The target is the TfoX N-terminal domain-containing protein from Methanobacterium: MKYYDEIISGKLRLQLEKEIMDWPDVSTKKMFGCPCYMVDEKIFVFLVTNGIVITQLKPDELKGLQKLTNTLYFQAGKRTVKKWTKITVTSEAELMQLLPYIKMSYNSLMGD

The starting binder is a nanobody, numbered sequentially along its chain: QVQLVESGGGLVQAGGSLRLSCAASGALSRFFSITWFRQAPGKEREFVAAVYPKIDLKTYLPSVKGRFTISRDNAKNTVYLQMSSLKPEDTAVYYCGGALGPDRIFGRTIDYWGQGTQVTVSS

Predicted starting complex, target first:
Amino acid sequence: MKYYDEIISGKLRLQLEKEIMDWPDVSTKKMFGCPCYMVDEKIFVFLVTNGIVITQLKPDELKGLQKLTNTLYFQAGKRTVKKWTKITVTSEAELMQLLPYIKMSYNSLMGD
Amino acid sequence: QVQLVESGGGLVQAGGSLRLSCAASGALSRFFSITWFRQAPGKEREFVAAVYPKIDLKTYLPSVKGRFTISRDNAKNTVYLQMSSLKPEDTAVYYCGGALGPDRIFGRTIDYWGQGTQVTVSS
Repeated sequence: MKYYDEIISGKLRLQLEKEIMDWPDVSTKKMFGCPCYMVDEKIFVFLVTNGIVITQLKPDELKGLQKLTNTLYFQAGKRTVKKWTKITVTSEAELMQLLPYIKMSYNSLMGD
Repeated sequence: QVQLVESGGGLVQAGGSLRLSCAASGALSRFFSITWFRQAPGKEREFVAAVYPKIDLKTYLPSVKGRFTISRDNAKNTVYLQMSSLKPEDTAVYYCGGALGPDRIFGRTIDYWGQGTQVTVSS
């Protein structure tokens, strides 16, 4: 099963990387074909075709994001999936407006 | 009641610079975000740049990144948009918007709006 297609979403990957790869301690790794972005080997955001998955939001941050846009749970176990918010991203402007939530996820791993 | 007042708009030739100011009547730390938007005639209001005081983040519309810089002066309760290398397509009314919470994206729930300031870029 293919979760990420570089032909379809490579432009989104480049745009995301321009914004986040300069943040302290960020590393990248492919997992199940998906580009993943990590601090201390924990993922804070990863790419899927036409979207992103944000993985470290606190419950109130997650609820805030869910009020703003349609979100999906990434399919796994019940408890873990509810933290993993999938958002369809159709434009660079939409990605830029999601950066606060990506930063909140990153900050959760930095202890902020 | 918070007020936001934009200033610094005007007429400038292509390649020129302007600095827009957004003066708030209270501390900037009260806001989750302070965002510059623009609206050209006949077009939808468009995100330009934002500062997020509580999470130390600045974001930009990709087409203005490298030309525009958002900054703030907490002592003056003012957010700035420094615009450089201006192009005719940057012509618009520029609005400052403040949001108190993190629960809105794409400028859909801004709690406080300024009146707008006109920027006109001529060739």

All structures and outcomes here come from comparing computed models, not from measurement.

Q: The binder's F32 (CDR1) rests on the target's P100 and M104, and its L57 (CDR2) on L99 and P100. True or false: F32→L/L57→Y would favor predicted binding.

A: False; predicted binding falls sharply, and no reliable pose emerges. Losing a ring at 32 or crowding the surface at 57 could be responsible. The starting design remains the incumbent, our best so far.

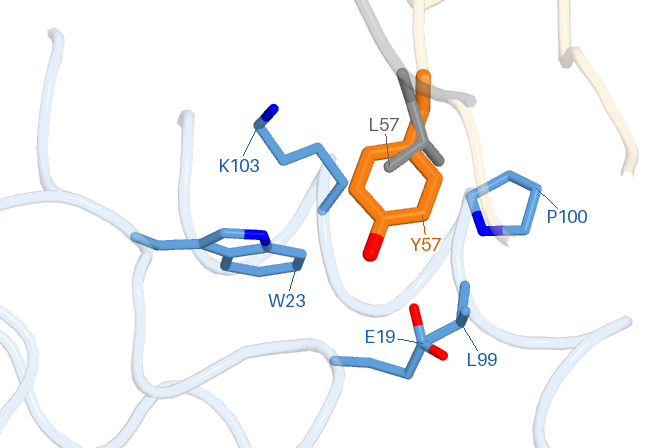
L57→Y near the target's L99, P100 and K103, with the old side chain gray, the new one orange and target residues blue. Dashes in these pictures mark polar contacts in a single prediction; the discussion ignores those that don't recur across predictions.

Q: Besides F32 on the target's P100 and M104, the binder has P102 (CDR3) grazing L68 and Y101. If we introduce F32→W/P102→H, should we expect improvement?

A: Yes, improvement is expected, and this variant becomes the incumbent. W32 lies against M104, while H102 meets E61 and hydrogen-bonds to Y101 through both backbone and side chain. Those bonds plausibly help, though the two mutations share the credit.

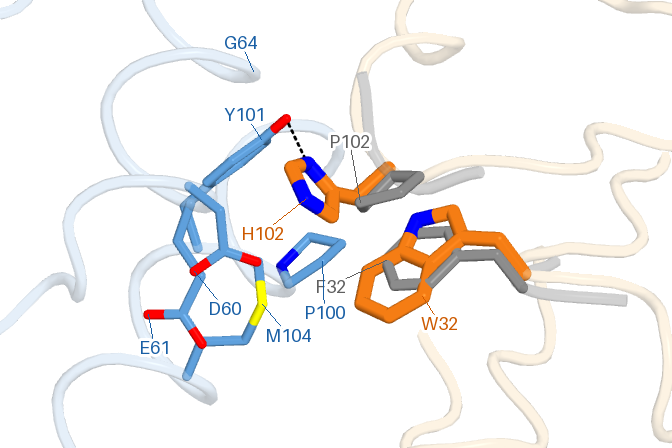
P102→H and F32→W with the target's E61, P100, Y101 and M104.

Q: The binder's W32 touches the target's M104, and I105 (CDR3) touches L68, Q97 and Y101. Which should bind more tightly, the W32→Y/I105→L variant or the incumbent?

A: The incumbent, by a wide predicted margin. The variant cannot be placed with confidence. A smaller ring or a differently branched side chain may spoil the fit, but we cannot say which.

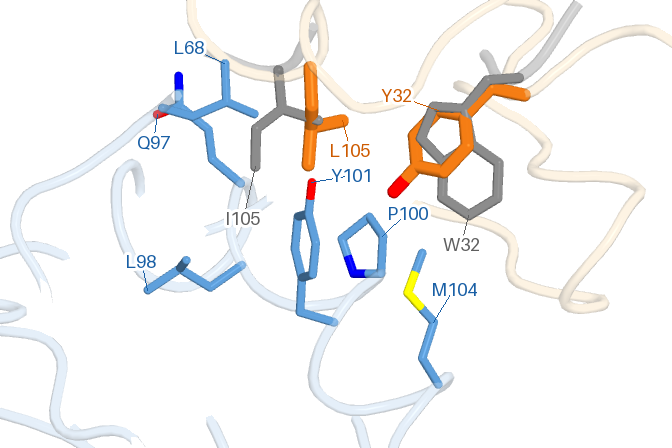
I105→L and W32→Y with the target's L68, Q97, Y101 and M104.

Q: The binder's D103 (CDR3) lies against the target's G64, K67 and L68, forming a salt bridge with K67. Is the predicted effect of D103→S on affinity positive, negative or null?

A: Strongly negative, with no dependable pose. Serine is short and uncharged, so the result suggests that pairing with the lysine helps anchor CDR3.

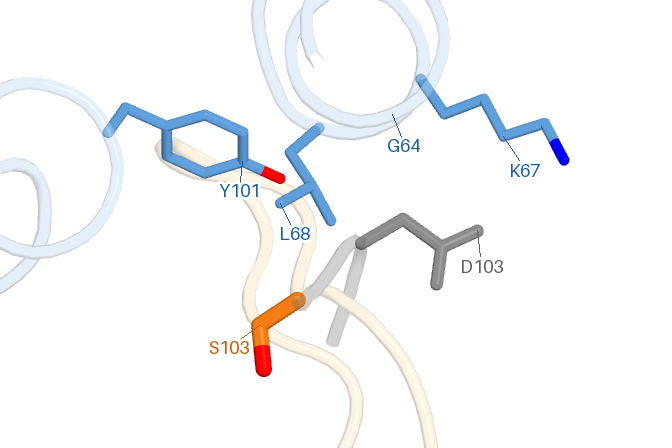
D103→S, overlaid on the earlier pose, with the target's G64, K67 and L68.

Q: The binder's R108 (CDR3) has no consistent contact with the target. Is R108→K predicted to harm binding?

A: No, it looks neutral, and we keep arginine. Lysine preserves the charge and likewise makes no lasting contact. The binder's F106 loses a backbone hydrogen bond to the target's Q97, at little apparent cost.

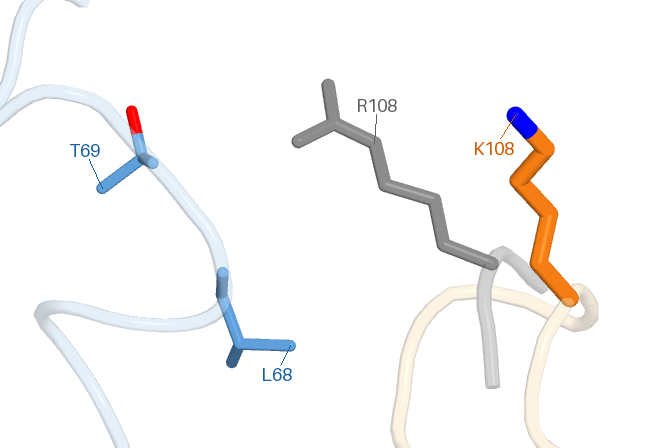
R108→K near the target's L68 and T69.

Q: The binder's H102 touches the target's E61 and hydrogen-bonds to Y101. True or false: H102→K would favor predicted binding.

A: False; predicted binding is about unchanged, so histidine stays. Lysine keeps the backbone bond to Y101, reaches M104 and forms a salt bridge with E61. That may offset losing the side-chain bond to Y101 and some CDR2 contacts with the target's K103.

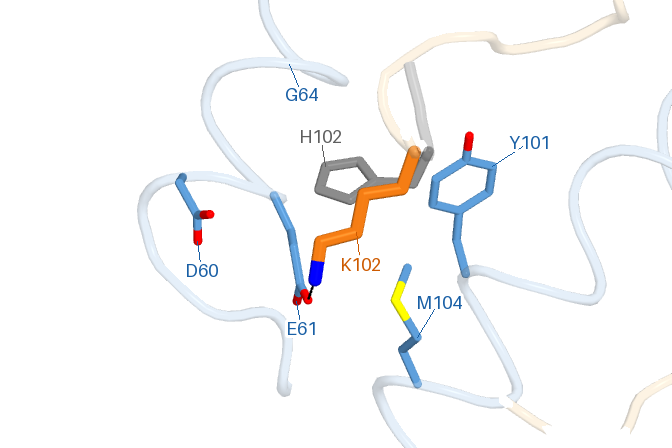
H102→K with the target's E61, Y101 and M104.

Q: The binder's Y52 (CDR2) sits against the target's P100. If we introduce Y52→Q, should we expect improvement?

A: No, expect a steep decline, with no trustworthy pose. Aromatic rings stack well against proline, and flexible, polar glutamine probably cannot replace that flat face.

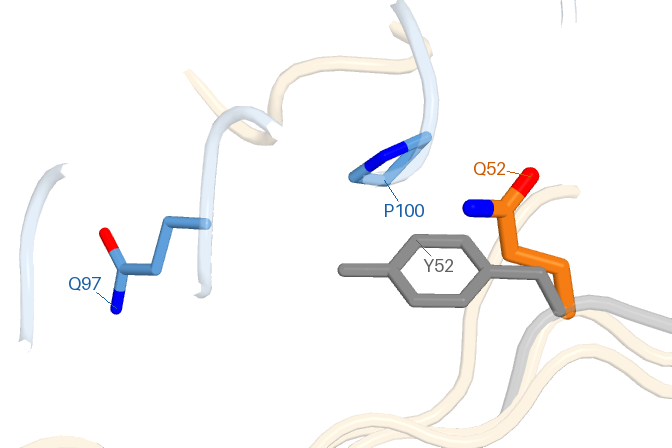
Y52→Q, overlaid on the earlier pose, with the target's Q97 and P100.

Q: The binder's I110 (CDR3) makes no persistent contact with the target. Which should bind more tightly, the I110→M variant or the incumbent?

A: The variant, by a large predicted margin, and it becomes the incumbent. Methionine makes no steady contact either. Elsewhere, the binder's F106 gains the target's T69 but loses its backbone bond to Q97, and the binder's L57 leaves K103. These shifts hardly explain the gain; perhaps unbranched methionine lets CDR3 settle differently.

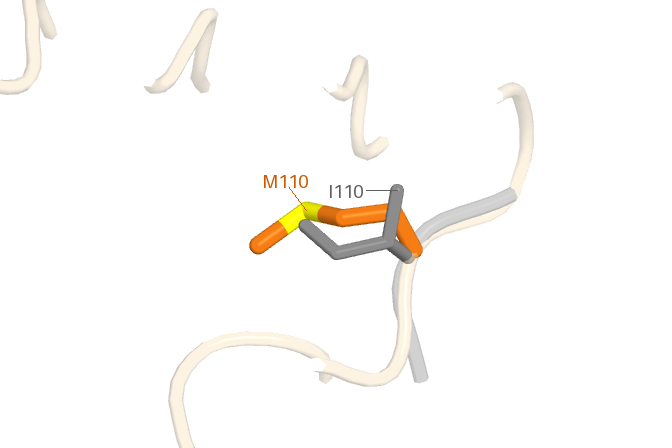
I110→M, with no target residue near enough to draw.

Q: The binder's P53 (CDR2) also lacks a steady target contact. Is the predicted effect of P53→F on affinity positive, negative or null?

A: Positive, and we carry it forward. F53 does not engage the target, and the binder's I55 even loses its backbone hydrogen bond to the target's K103. The contacts offer no explanation, though replacing proline could alter the loop's shape.

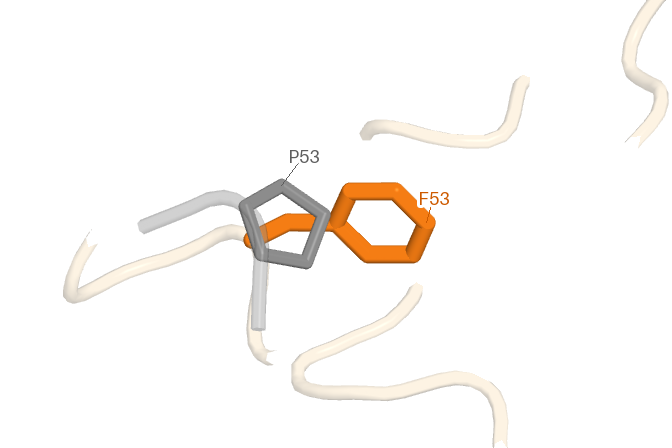
P53→F, with no target residue in close range.

Q: The binder's I55 (CDR2) covers the target's P100, K103 and M104, while R104 (CDR3) just brushes L68. Is I55→V/R104→P predicted to harm binding?

A: Yes, severely. V55 regains the backbone bond to K103 but loses M104, and P104 only skims G64 and Y101. The salt bridge to K67, a hydrogen bond to Y101 and the binder's I105 contact with L68 all disappear. Proline may distort CDR3, although neither mutation is tested alone.

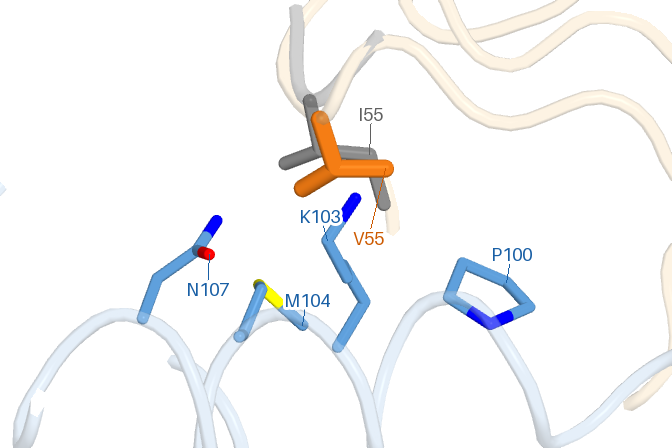
I55→V with the target's P100, K103, M104 and N107.

Q: The binder's I105 now nestles against the target's L68, P100 and Y101. True or false: I105→V would favor predicted binding.

A: False; the model strongly disfavors it. Valine barely reaches L68, Q97 and Y101, and the binder's R108 loses a hydrogen bond that the incumbent makes to the L68 backbone. Being one carbon shorter apparently leaves this hydrophobic site underfilled.

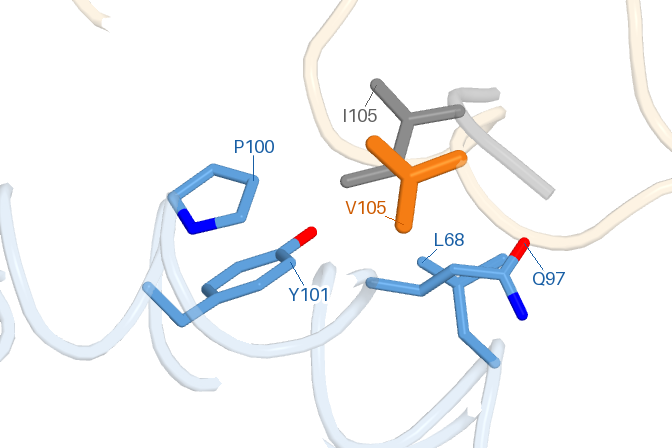
I105→V with the target's L68, Q97, P100 and Y101.

Q: The binder's H102 contacts the target's E61, Y101 and M104, with hydrogen bonds to Y101. If we introduce H102→P, should we expect improvement?

A: No, expect a large decline. Proline keeps the backbone bond and packing with Y101 but loses the rest. CDR3 also gives up the K67 salt bridge, its P100 contact and the L68 backbone bond. Since lysine served about as well as histidine, this position seems to need reach and a polar group.

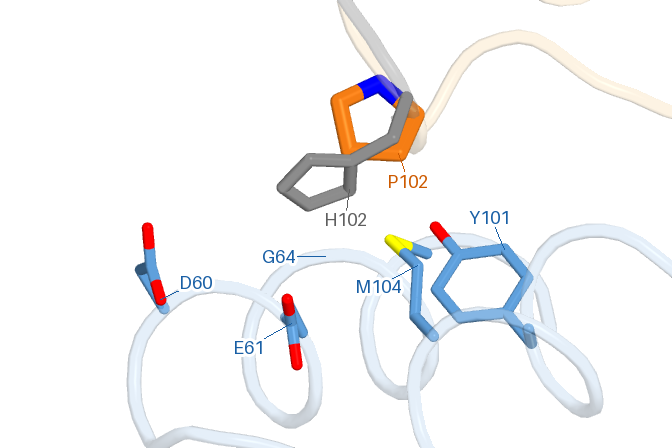
H102→P with the target's E61, Y101 and M104.

Q: The binder's D103 touches the target's G64 and pairs with K67, while F106 (CDR3) lies on L68, T69 and Q97. Which should bind more tightly, the D103→Y/F106→Y variant or the incumbent?

A: The incumbent is predicted to bind far more tightly. Y103 forms no salt bridge and only grazes G64, L68 and Y101, while Y106 retains just Q97. Losing the charge fits the serine result, but the added hydroxyl at 106 may also contribute.

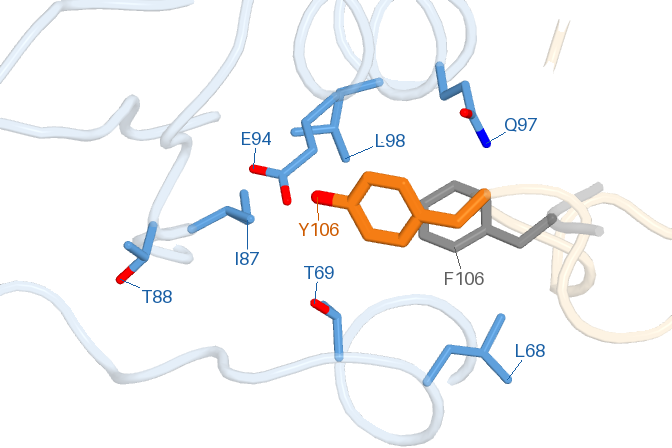
F106→Y with the target's L68, T69, E94 and Q97.

Q: Return to the binder's I105, against the target's L68, P100 and Y101. Is the predicted effect of I105→F on affinity positive, negative or null?

A: Negative, though less so than with valine. The ring keeps L68 and Y101 but misses P100. The binder's W32 also leaves P100, and R108 loses its bond to L68. With smaller and larger residues both faring worse, isoleucine's shape seems to matter.

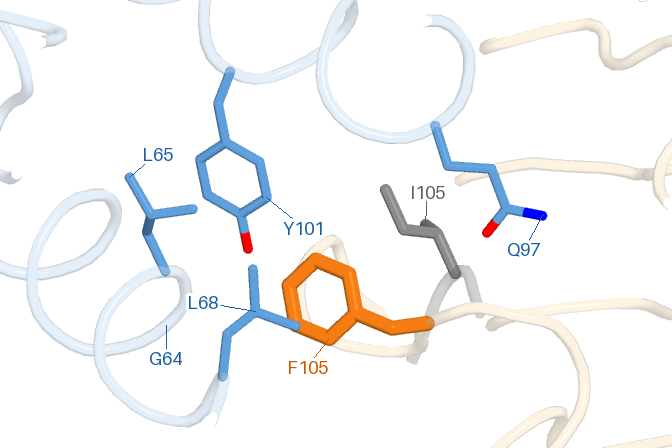
I105→F, with the old binder overlaid on the new pose, beside the target's L68, Q97 and Y101.

Q: The binder's D56 (CDR2) lightly touches the target's K103. Is D56→N predicted to harm binding?

A: No, it looks neutral, and aspartate stays. Asparagine makes the same glancing contact. An acid near a lysine probably contributes little unless the two actually pair.

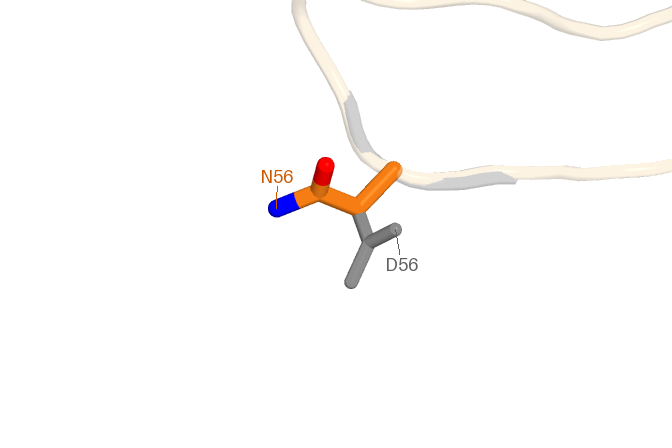
D56→N, with no target residue close enough to show.

Q: The binder's T59 (CDR2) rests on the target's L99, and D103 meets G64 and K67. True or false: T59→Y/D103→V would favor predicted binding.

A: False; predicted binding drops steeply and no convincing pose is found. Valine cannot pair with K67, which could be enough to explain this, so tyrosine at 59 cannot be judged separately.

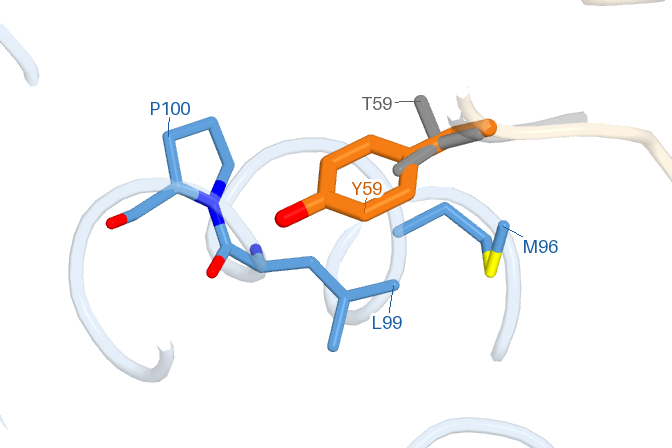
T59→Y with the target's M96, L99 and P100.

Q: The binder's F106 spans the target's L68, T69 and Q97. If we introduce F106→S, should we expect improvement?

A: No, expect a decline. Serine holds no steady contact, and the binder's R108 and T109 both lose their hold on L68. The ring probably both covers this patch and positions the neighboring residues.

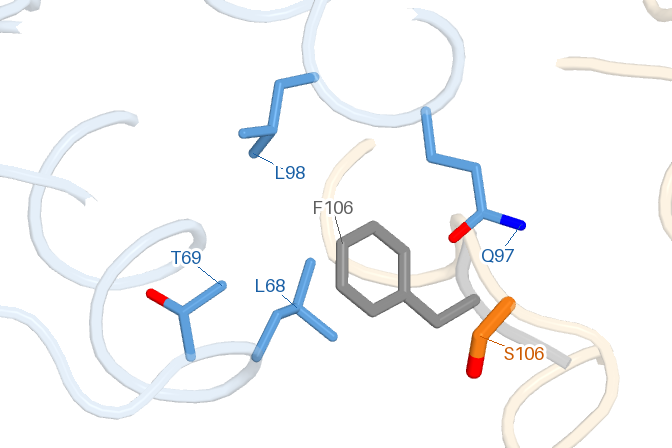
F106→S with the target's L68, T69, Q97 and L98.

Q: Consider again the binder's Y52, against the target's P100. Which should bind more tightly, the Y52→F variant or the incumbent?

A: The incumbent, according to the prediction. Phenylalanine still lies on P100 and costs less than glutamine did, supporting a role for the ring. Elsewhere, the binder's I55 bonds to K103 and F106 reaches L98, but R108 loses its bond to L68. The hydroxyl seems to help, though no direct contact shows why.

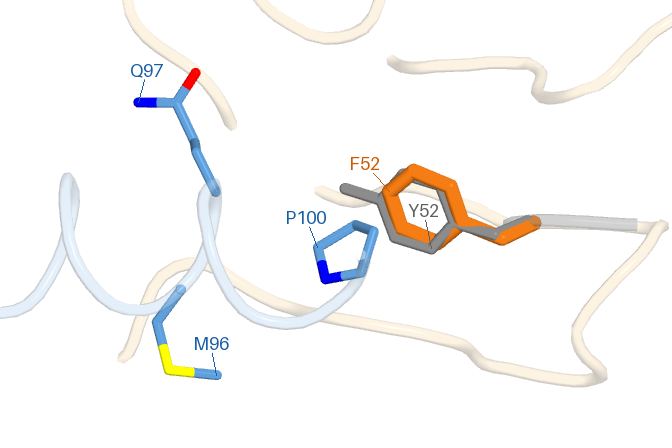
Y52→F with the target's M96, Q97 and P100.

The best design overall carries F32→W/P53→F/P102→H/I110→M. It has a confidently modelled interface and is predicted to bind far better than the start: QVQLVESGGGLVQAGGSLRLSCAASGALSRFWSITWFRQAPGKEREFVAAVYFKIDLKTYLPSVKGRFTISRDNAKNTVYLQMSSLKPEDTAVYYCGGALGHDRIFGRTMDYWGQGTQVTVSS

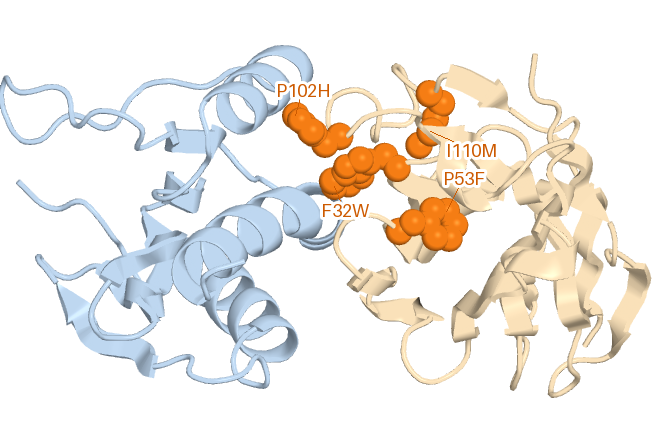
The final complex, with the target pale blue, the binder pale orange and side chains that differ from the start as orange spheres.

What does this target want from a binder? The predictions favor covering its helical L99, P100 and M104 surface with aromatic and aliphatic side chains: W32, Y52, I55 and L57, with tyrosine preferred at 52. In CDR3, they favor histidine or lysine at 102 facing the target's E61 and Y101, aspartate at 103 pairing with K67, isoleucine at 105 against L68, P100 and Y101, and phenylalanine at 106 over L68, T69 and Q97. The framework adds contacts that no variant tests, including a salt bridge from the binder's K65 to the target's E19.

The predictions also favor M110 and F53, although neither steadily touches the target, and they tolerate asparagine at 56. Lysine at 108 looks neutral, but is tested only before arginine bonds to the L68 backbone, a bond that many weaker variants lose. The changes to avoid are removing the charge at 103, putting proline at 102, resizing 105, and giving up the ring at 52 or 106.